Target, an HPt domain-containing protein from a Flavobacteriales bacterium (possibly one domain of it): MQSSQYIELFYVDAIKNQIEINDLFSVLEKGYENKDIVDALFINFHILKGHALGLGFKAIESMAHVLEEVFEGIREAKLELNHAISKEIKSAIHTLGKLIESLKSEEKVKYLVQKARLGAILSELRIIN

Starting design, an 84-residue minibinder: DEEEEDVKEELEEVLTKAEDPDVDDDDEELEGIVEVLEKLIKRLKKFIKEAIKKGNYKKAKRLQRLLKVLIDLYMDLIEQIKSQ

Structure prediction before any mutation:
């Protein structure tokens, strides 16, 4: 009974986070870049990661984590956003939304390929000595 | 770096195959993908050792990041096969 209450609260918050993430990314996608938008995206993925980890939603946690790392890389100027990377991020955000919705629909959502493609992007983060 | 790019190209081929929805229910195809990943992991470990030996620590770090991607995918696919 108590865990069901926390799951419902997570779902409502995660849906709101997903809407905000989509709105923020649409602005970033249009070539409208500023530090505040990148920071907001990083924070949204960070929060989602922490909540999903605490409740054991492994798939949501892992996708939020890899997206958080991508935006950390952009935030720290170790990764430059371009059209190809933007396309991969958009696909991963869409999949994350599907994963959140699957908590209610119980449909299986494939995410391992998107996670791996973001991981490959992260392998190219600039190394600063 | 030709070695790093070859591994990335093979990973993309693996990812393209893994995206096929018909593969999800085909343990034989999933196991084939896992075997390709095992070979890539072994090669990448060798490349990392060579980079460290040559003192190219930036290359070793990039390859270690890529190795993590391969190992994570490998373990996730093994878990998928076991759940079927």
């Amino acid at each position: 009974m108590q865990s069901s209450q926390y799951i419902e609260l997570f779902y409502v918050d995660a849906i709101k986070n997903q809407i905000e993430i989509n709105d923020l990314f649409s602005v970033l996608e249009k070539g409208y870049e500023n530090k505040d938008i990148v920071d907001a995206l990083f924070i949204n993925f960070h929060i989602l990661k922490g909540h999903a980890l605490g409740l054991g939603f492994k798939a949501i946690e892992s996708m939020a984590h890899v997206l958080e790392e991508v935006f950390e890389g952009i935030r720290e100027a170790k990764l430059e956003l371009n059209h190809a990377i933007s396309k991969e991020i958009k696909s991963a955000i869409h999949t994350l939304g599907k994963l959140i919705e699957s908590l209610k629909s119980e449909e299986k959502v494939k995410y391992l390929v998107q996670k791996a493609r973001l991981g490959a992007i992260l392998s190219e983060l600039r190394i600063i000595n | 770096d030709e070695e790093e790019e070859d591994v990335k190209e093979e990973l993309e081929e693996v990812l393209t195959k893994a995206e096929d929805p018909d593969v999800d229910d085909d343990d034989e195809e999933l196991e084939g993908i896992v075997e390709v990943l095992e070979k890539l992991i072994k090669r990448l470990k060798k490349f990392i050792k060579e980079a460290i030996k040559k003192g190219n620590y930036k290359k070793a770090k990039r390859l270690q990041r890529l190795l993590k991607v391969l190992i994570d995918l490998y373990m996730d696919l093994i878990e998928q096969i076991k759940s079927q």

The site ran from target Lys110 to Ile127, mostly along a helix. Binder helices 1 and 3 lay against its small and nonpolar residues, including Val113, Ala116 and Gly119, and made salt bridges to Lys115, Arg117 and Glu124. All structures and effects described here come from a prediction model, and real binding may differ. Mutations always refer to the binder, and each trial was compared with the parent, the best design up to that point.

Trial 1 combined Glu19Tyr, Arg62Asn and Arg65Ser. Glu19, on helix 1, had paired with target Arg117, packed on Val113 and made a backbone hydrogen bond to Lys110. On helix 3, Arg62 had grazed target Ser123 and Ile127, while Arg65 had packed on Ser123 and hydrogen-bonded to the Leu125 backbone. The set was predicted to weaken binding greatly. No reliable pose emerged, perhaps because polar anchors on both helices went at once.

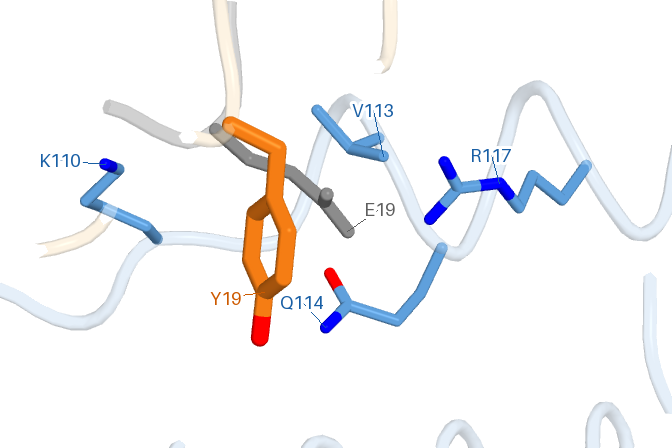
Glu19Tyr, laid onto the parent's pose, near target Lys110, Val113 and Arg117, with the old side chain gray, the new one orange and target residues blue. Here and below, any dashes link polar atoms that lie close in one sampled model; only those that persist from model to model count as bonds in the text.

Trial 2 made Glu19Asn, Lys58Val and Arg62Ser. Besides the positions just described, it changed a helix 3 lysine that had rested on target Ile127 and Asn129. The variant badly underperformed in silico and could not be placed with confidence. Asparagine lacks the charge to pair with target Arg117, which may have contributed.

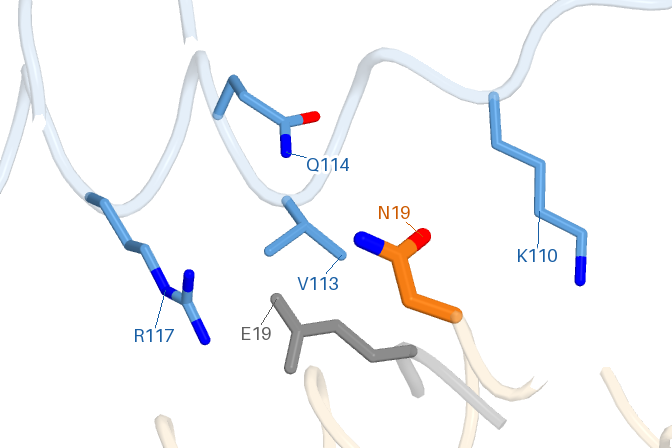
Glu19Asn with target Lys110, Val113, Gln114 and Arg117.

Trial 3 put Lys58Gln, Leu73Ile and Asp76Lys on helix 3. Leu73 had brushed target Leu112 and Ala116, and Asp76 had packed on Leu112 and paired with Lys115. Computed binding went down sharply, and the pose was uncertain. A lysine facing target Lys115 would plausibly turn attraction into repulsion.

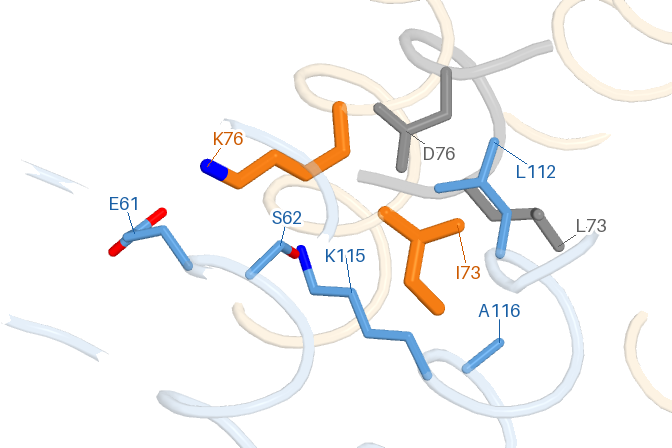
Asp76Lys and Leu73Ile with target Leu112, Lys115 and Ala116.

Trial 4 tried Lys58Leu and Asp76Gln, replacing the residues that met target Ile127 and Lys115. The pair was predicted to be strongly deleterious. Again there was no dependable pose, so even a neutral residue at 76 may have been inadequate, though Lys58Leu could share the blame.

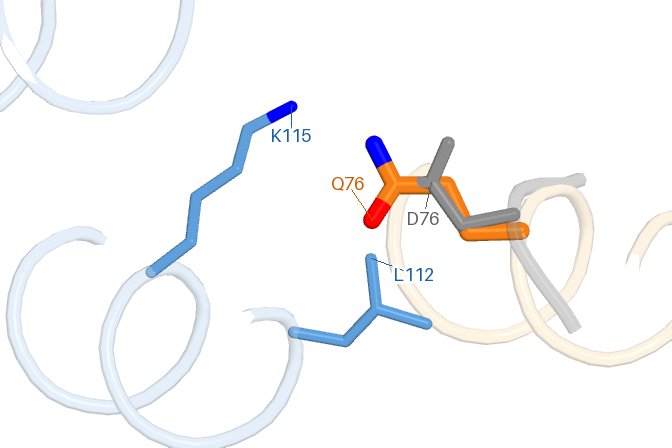
Asp76Gln with target Leu112 and Lys115.

Trial 5 paired Leu11Met, at a helix 1 position in light contact with target Ala120, with Glu19Phe, at the partner of Arg117. Computed binding fell steeply, leaving no trustworthy pose. An aromatic ring offers nonpolar surface but probably could not replace an acid between two basic target residues.

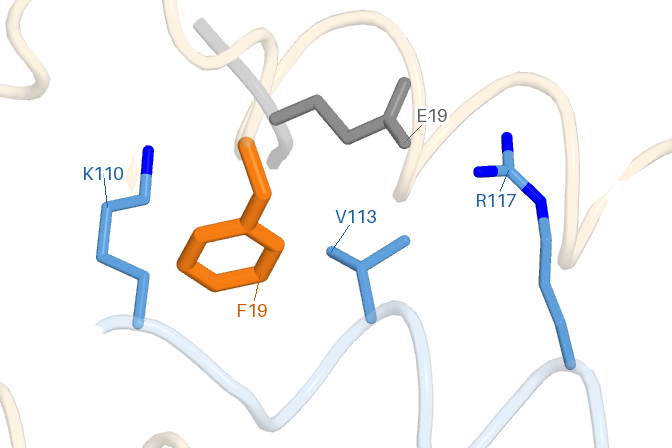
Glu19Phe, laid onto the parent's pose, with target Lys110, Val113 and Arg117.

Trial 6 brought together Glu12Gln, Glu19Asn and Lys61Pro. Both glutamates had paired with target Arg117, and Lys61 had packed on Ile127. This variant fell far short of the parent in silico and had no settled pose. It removed the acids serving Arg117, and the proline may also have distorted helix 3.

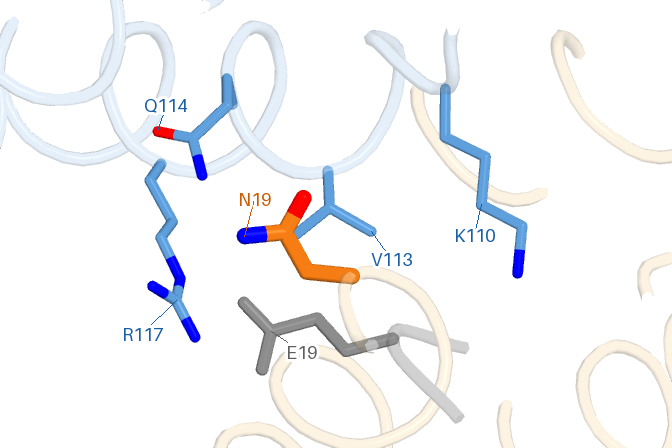
Glu19Asn beside target Lys110, Val113, Gln114 and Arg117.

Trial 7 made Glu19Asp, shortening the acid that reached target Arg117, and Ile78Lys, at a helix 3 position with no lasting target contact. The pair was predicted to strengthen binding and became the parent. Asp19 kept its contacts with target Lys110 and Val113 but lost the salt bridge. Binder Lys8 and Leu15 lost some packing, and Glu4 came close to the like-charged target Glu124. These contacts did not explain the gain, and neither mutation was tested alone.

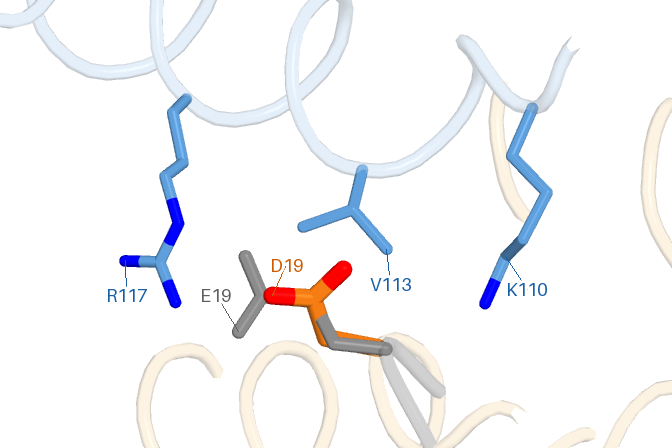
Glu19Asp with target Lys110, Val113 and Arg117.

Trial 8 introduced Asp19Ser, Arg65Phe and Leu77Ala. Asp19 had met target Lys110 and Val113, Arg65 had held Ser123 and Leu125, and Leu77 had skimmed Leu112. The changes were predicted to weaken binding severely. In a shifted pose, Ser19 only grazed target Val113, and Phe65 lay on Leu122, Ser123 and Arg126. Binder Asp24 also lost its salt bridge to target Lys110, although Glu29 formed one. The new packing apparently did not repay the lost hydrogen bonds.

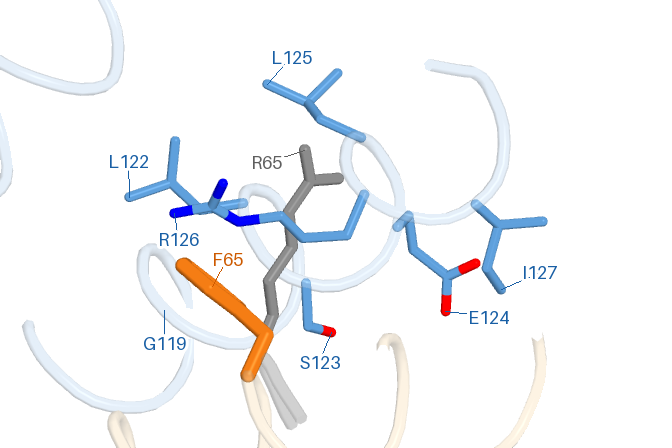
Arg65Phe with target Gly119 and Leu122 through Ile127.

Trial 9 made the conservative swaps Arg65Lys and Leu73Val, where the old residues had bonded to the target Leu125 backbone and packed on Ala116, respectively. Computed binding dropped a long way. Val73 packed on target Lys115 and Ala116, while Lys65 kept Ser123 but lost Leu125. This suggested that charge alone was insufficient at 65, and that arginine's longer reach and guanidinium group mattered.

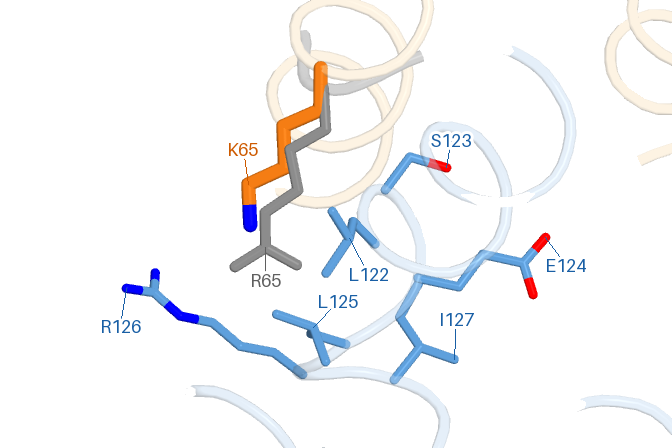
Arg65Lys with target Leu122 through Ile127.

Trial 10 combined Lys8Tyr, Leu15Ile and Arg65Phe. Lys8 had paired with target Glu124, Leu15 had packed on Val113 and Arg117, and Arg65 had bonded to Leu125. The result heavily underperformed in silico. The binder moved, taking Phe65 to target Val66, Glu69 and Leu122. Tyr8 hydrogen-bonded to the target Ser123 backbone, and Ile15 traded Val113 for Ala116. Losing the salt bridge at 8 and the hydrogen bond at 65 probably loosened the original fit.

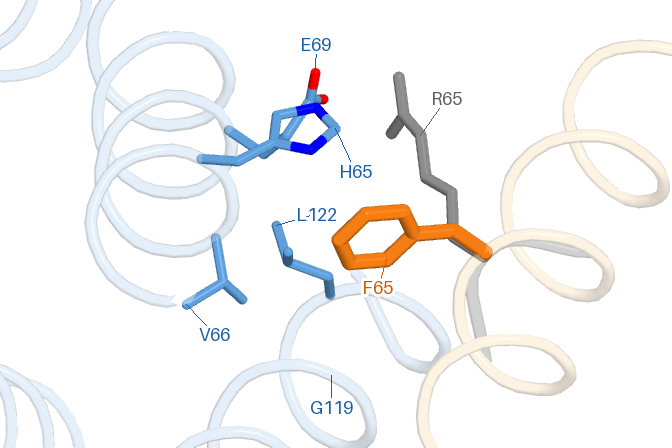
Arg65Phe, with the parent laid onto the new pose, near target His65, Val66, Glu69 and Leu122.

Trial 11 placed Glu4Arg, Lys8Arg and Ala18Leu on helix 1. Glu4 had sat near target Glu124, Lys8 had paired with it, and Ala18 had made a backbone hydrogen bond to Lys110. Computed binding went up, and all three mutations were carried forward. Both arginines paired with target Glu124, Arg8 also packed on Ala120, and Leu18 kept the backbone bond. Binder Leu15 regained target Ala116, and Asp19 exchanged its bond to Lys110 for a salt bridge with Arg117. Turning repulsion into attraction at Glu124 was a likely reason, though no mutation was isolated.

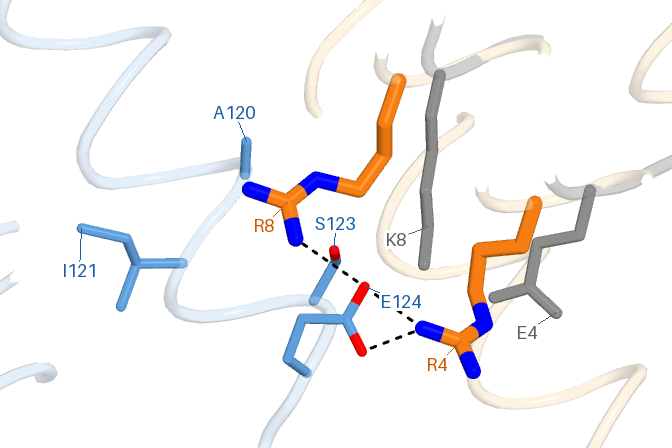
Lys8Arg and Glu4Arg with target Ala120, Ile121, Ser123 and Glu124.

Trial 12 made Asn56Glu, Lys58Asp and Asp76Glu. Loop residue Asn56 had no steady partner, Lys58 had packed on target Ile127, and Asp76 had met Leu112 and Lys115. The set was predicted to be deleterious. Asp58 hardly reached target Ile127, and Glu76 kept Leu112 but lost the salt bridge. Side-chain length seemed to matter at both positions.

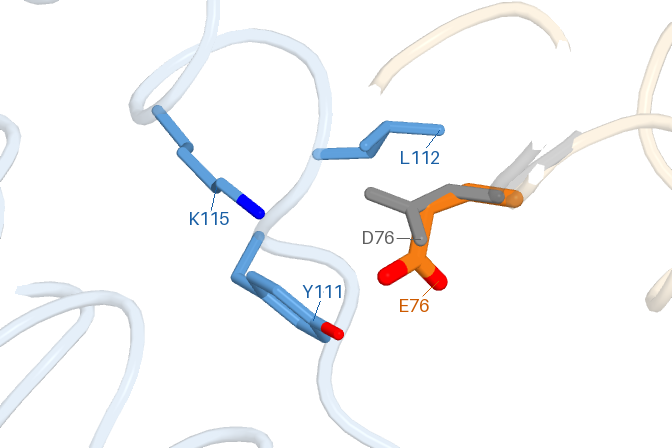
Asp76Glu with target Tyr111, Leu112 and Lys115.

Trial 13 altered the loop after helix 1 with Asp20Lys, Pro21Ile and Asp25Glu. Asp20 had made a backbone hydrogen bond to target Lys110, Pro21 had grazed that residue, and Asp25 had no stable contact. The changes were predicted to be neutral, and the parent was kept. Lys20 lost the bond, but binder Ile21 and Asp19 gained backbone bonds to target Lys110, while Asp24 switched its salt bridge to Lys108. The loop appeared able to trade one contact for another.

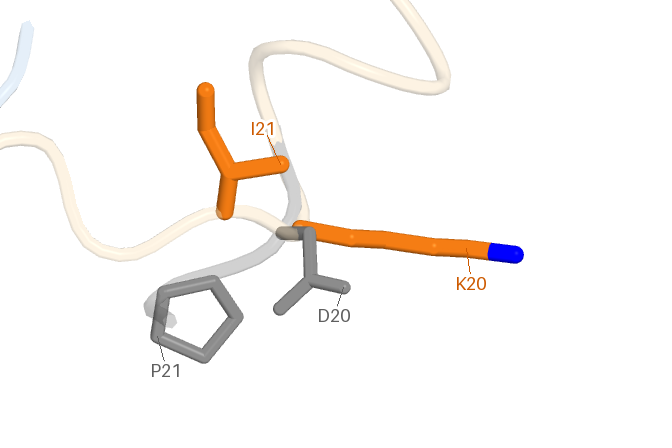
Pro21Ile and Asp20Lys, with the parent laid onto the new pose and no target residue near enough to draw.

Trial 14 tried Leu11Ile, Glu12Tyr and Arg65Asn. Leu11 had brushed target Ala120, Glu12 had paired with Arg117, and Arg65 had held Ser123 and Leu125. Predicted binding was much weaker. The pose slid, leaving Ile11 and Tyr12 in faint contact with target Leu125 and Ile127, and Asn65 on Ser123 alone. Binder Arg4 and Arg8 both lost their bridges to target Glu124, suggesting that these anchors depended on the rest of the fit.

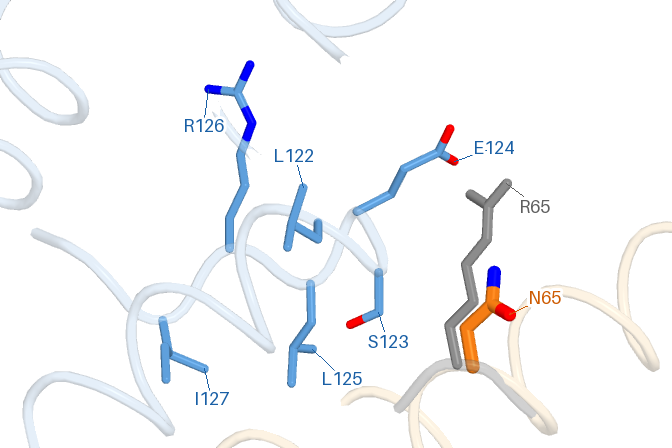
Arg65Asn with target Leu122 through Ile127.

Trial 15 joined Glu10Leu, at a helix 1 position without a regular target contact, to Asp76Glu, at the partner of target Leu112 and Lys115. Computed binding went far down. Leu10 found no partner, Glu76 again missed the salt bridge, and the binder shifted, breaking the bridges from its Arg8 and Glu12. The longer acid may have fitted poorly, but the contacts left the larger loss than in trial 12 unexplained.

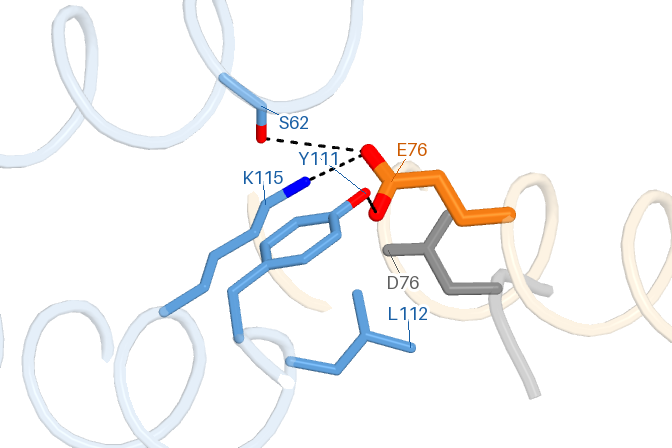
Asp76Glu with target Ser62, Tyr111, Leu112 and Lys115.

Trial 16 paired Asp76Glu with Val23Pro, at a loop residue that had lightly touched target Lys110. The variant underperformed by a wide margin in silico. Pro23 made no steady contact, Glu76 only skimmed target Leu112, and the displaced binder lost its salt bridges to Glu124. Proline may have reshaped the loop, adding to the lost pairing with target Lys115.

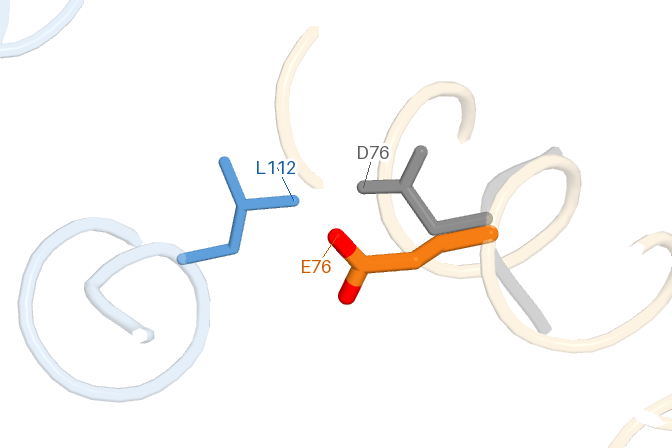
Asp76Glu, with the parent laid onto the new pose, beside target Leu112.

Trial 17 made Glu12Gln and Arg65Phe, replacing a salt bridge partner of target Arg117 and the hydrogen bond donor to Leu125. The pair was predicted to be highly deleterious. Gln12 merely brushed target Arg117, and Phe65 packed on Ser123, Arg126 and Ile127 without the backbone bond. Once more, aromatic packing seemed a poor exchange for polar contacts.

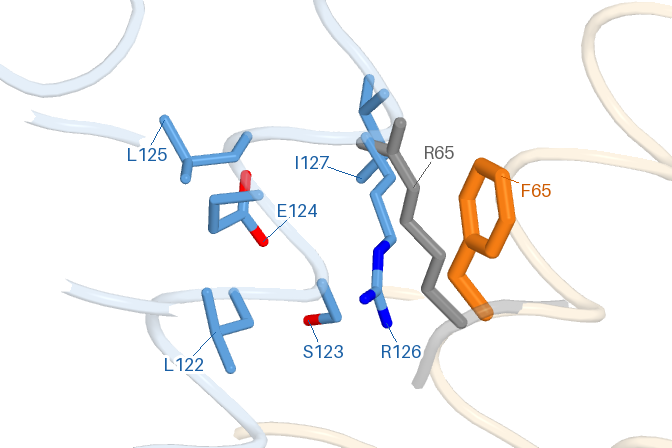
Arg65Phe among target Leu122 through Ile127.

The best design came from trial 11 and carried Glu4Arg, Lys8Arg, Ala18Leu, Glu19Asp and Ile78Lys. It outperformed the starting design in silico, with a confidently modelled interface.

Final design: DEEREDVREELEEVLTKLDDPDVDDDDEELEGIVEVLEKLIKRLKKFIKEAIKKGNYKKAKRLQRLLKVLIDLYMDLKEQIKSQ

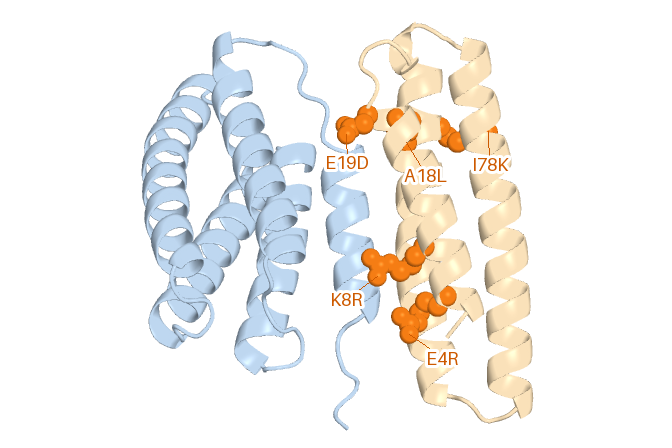
The final complex, with the target pale blue, the binder pale orange and side chains that differ from the start as orange spheres.

The predictions favored a binder that matched the charges along the target helix: arginines at 4 and 8 for target Glu124, acids at 12 and 19 for Arg117, and aspartate at 76 for Lys115. Between them, binder Leu15 and Val69 supplied nonpolar packing around target Val113, Ala116 and Gly119. Arginine was preferred at binder position 65, where it bonded to the target Leu125 backbone, and the long side chains of binder Lys58, Lys61 and Arg62 covered target Ile127. The loop near target Lys110 tolerated some change.

Because mutations always came in groups, these preferences were inferences. The predictions argued against removing the acid at 12 or 19, shortening Lys58, replacing Arg65 even with lysine, and replacing Asp76 even with glutamate. Every variant that put an aromatic ring in place of a charged anchor was predicted to bind far more weakly.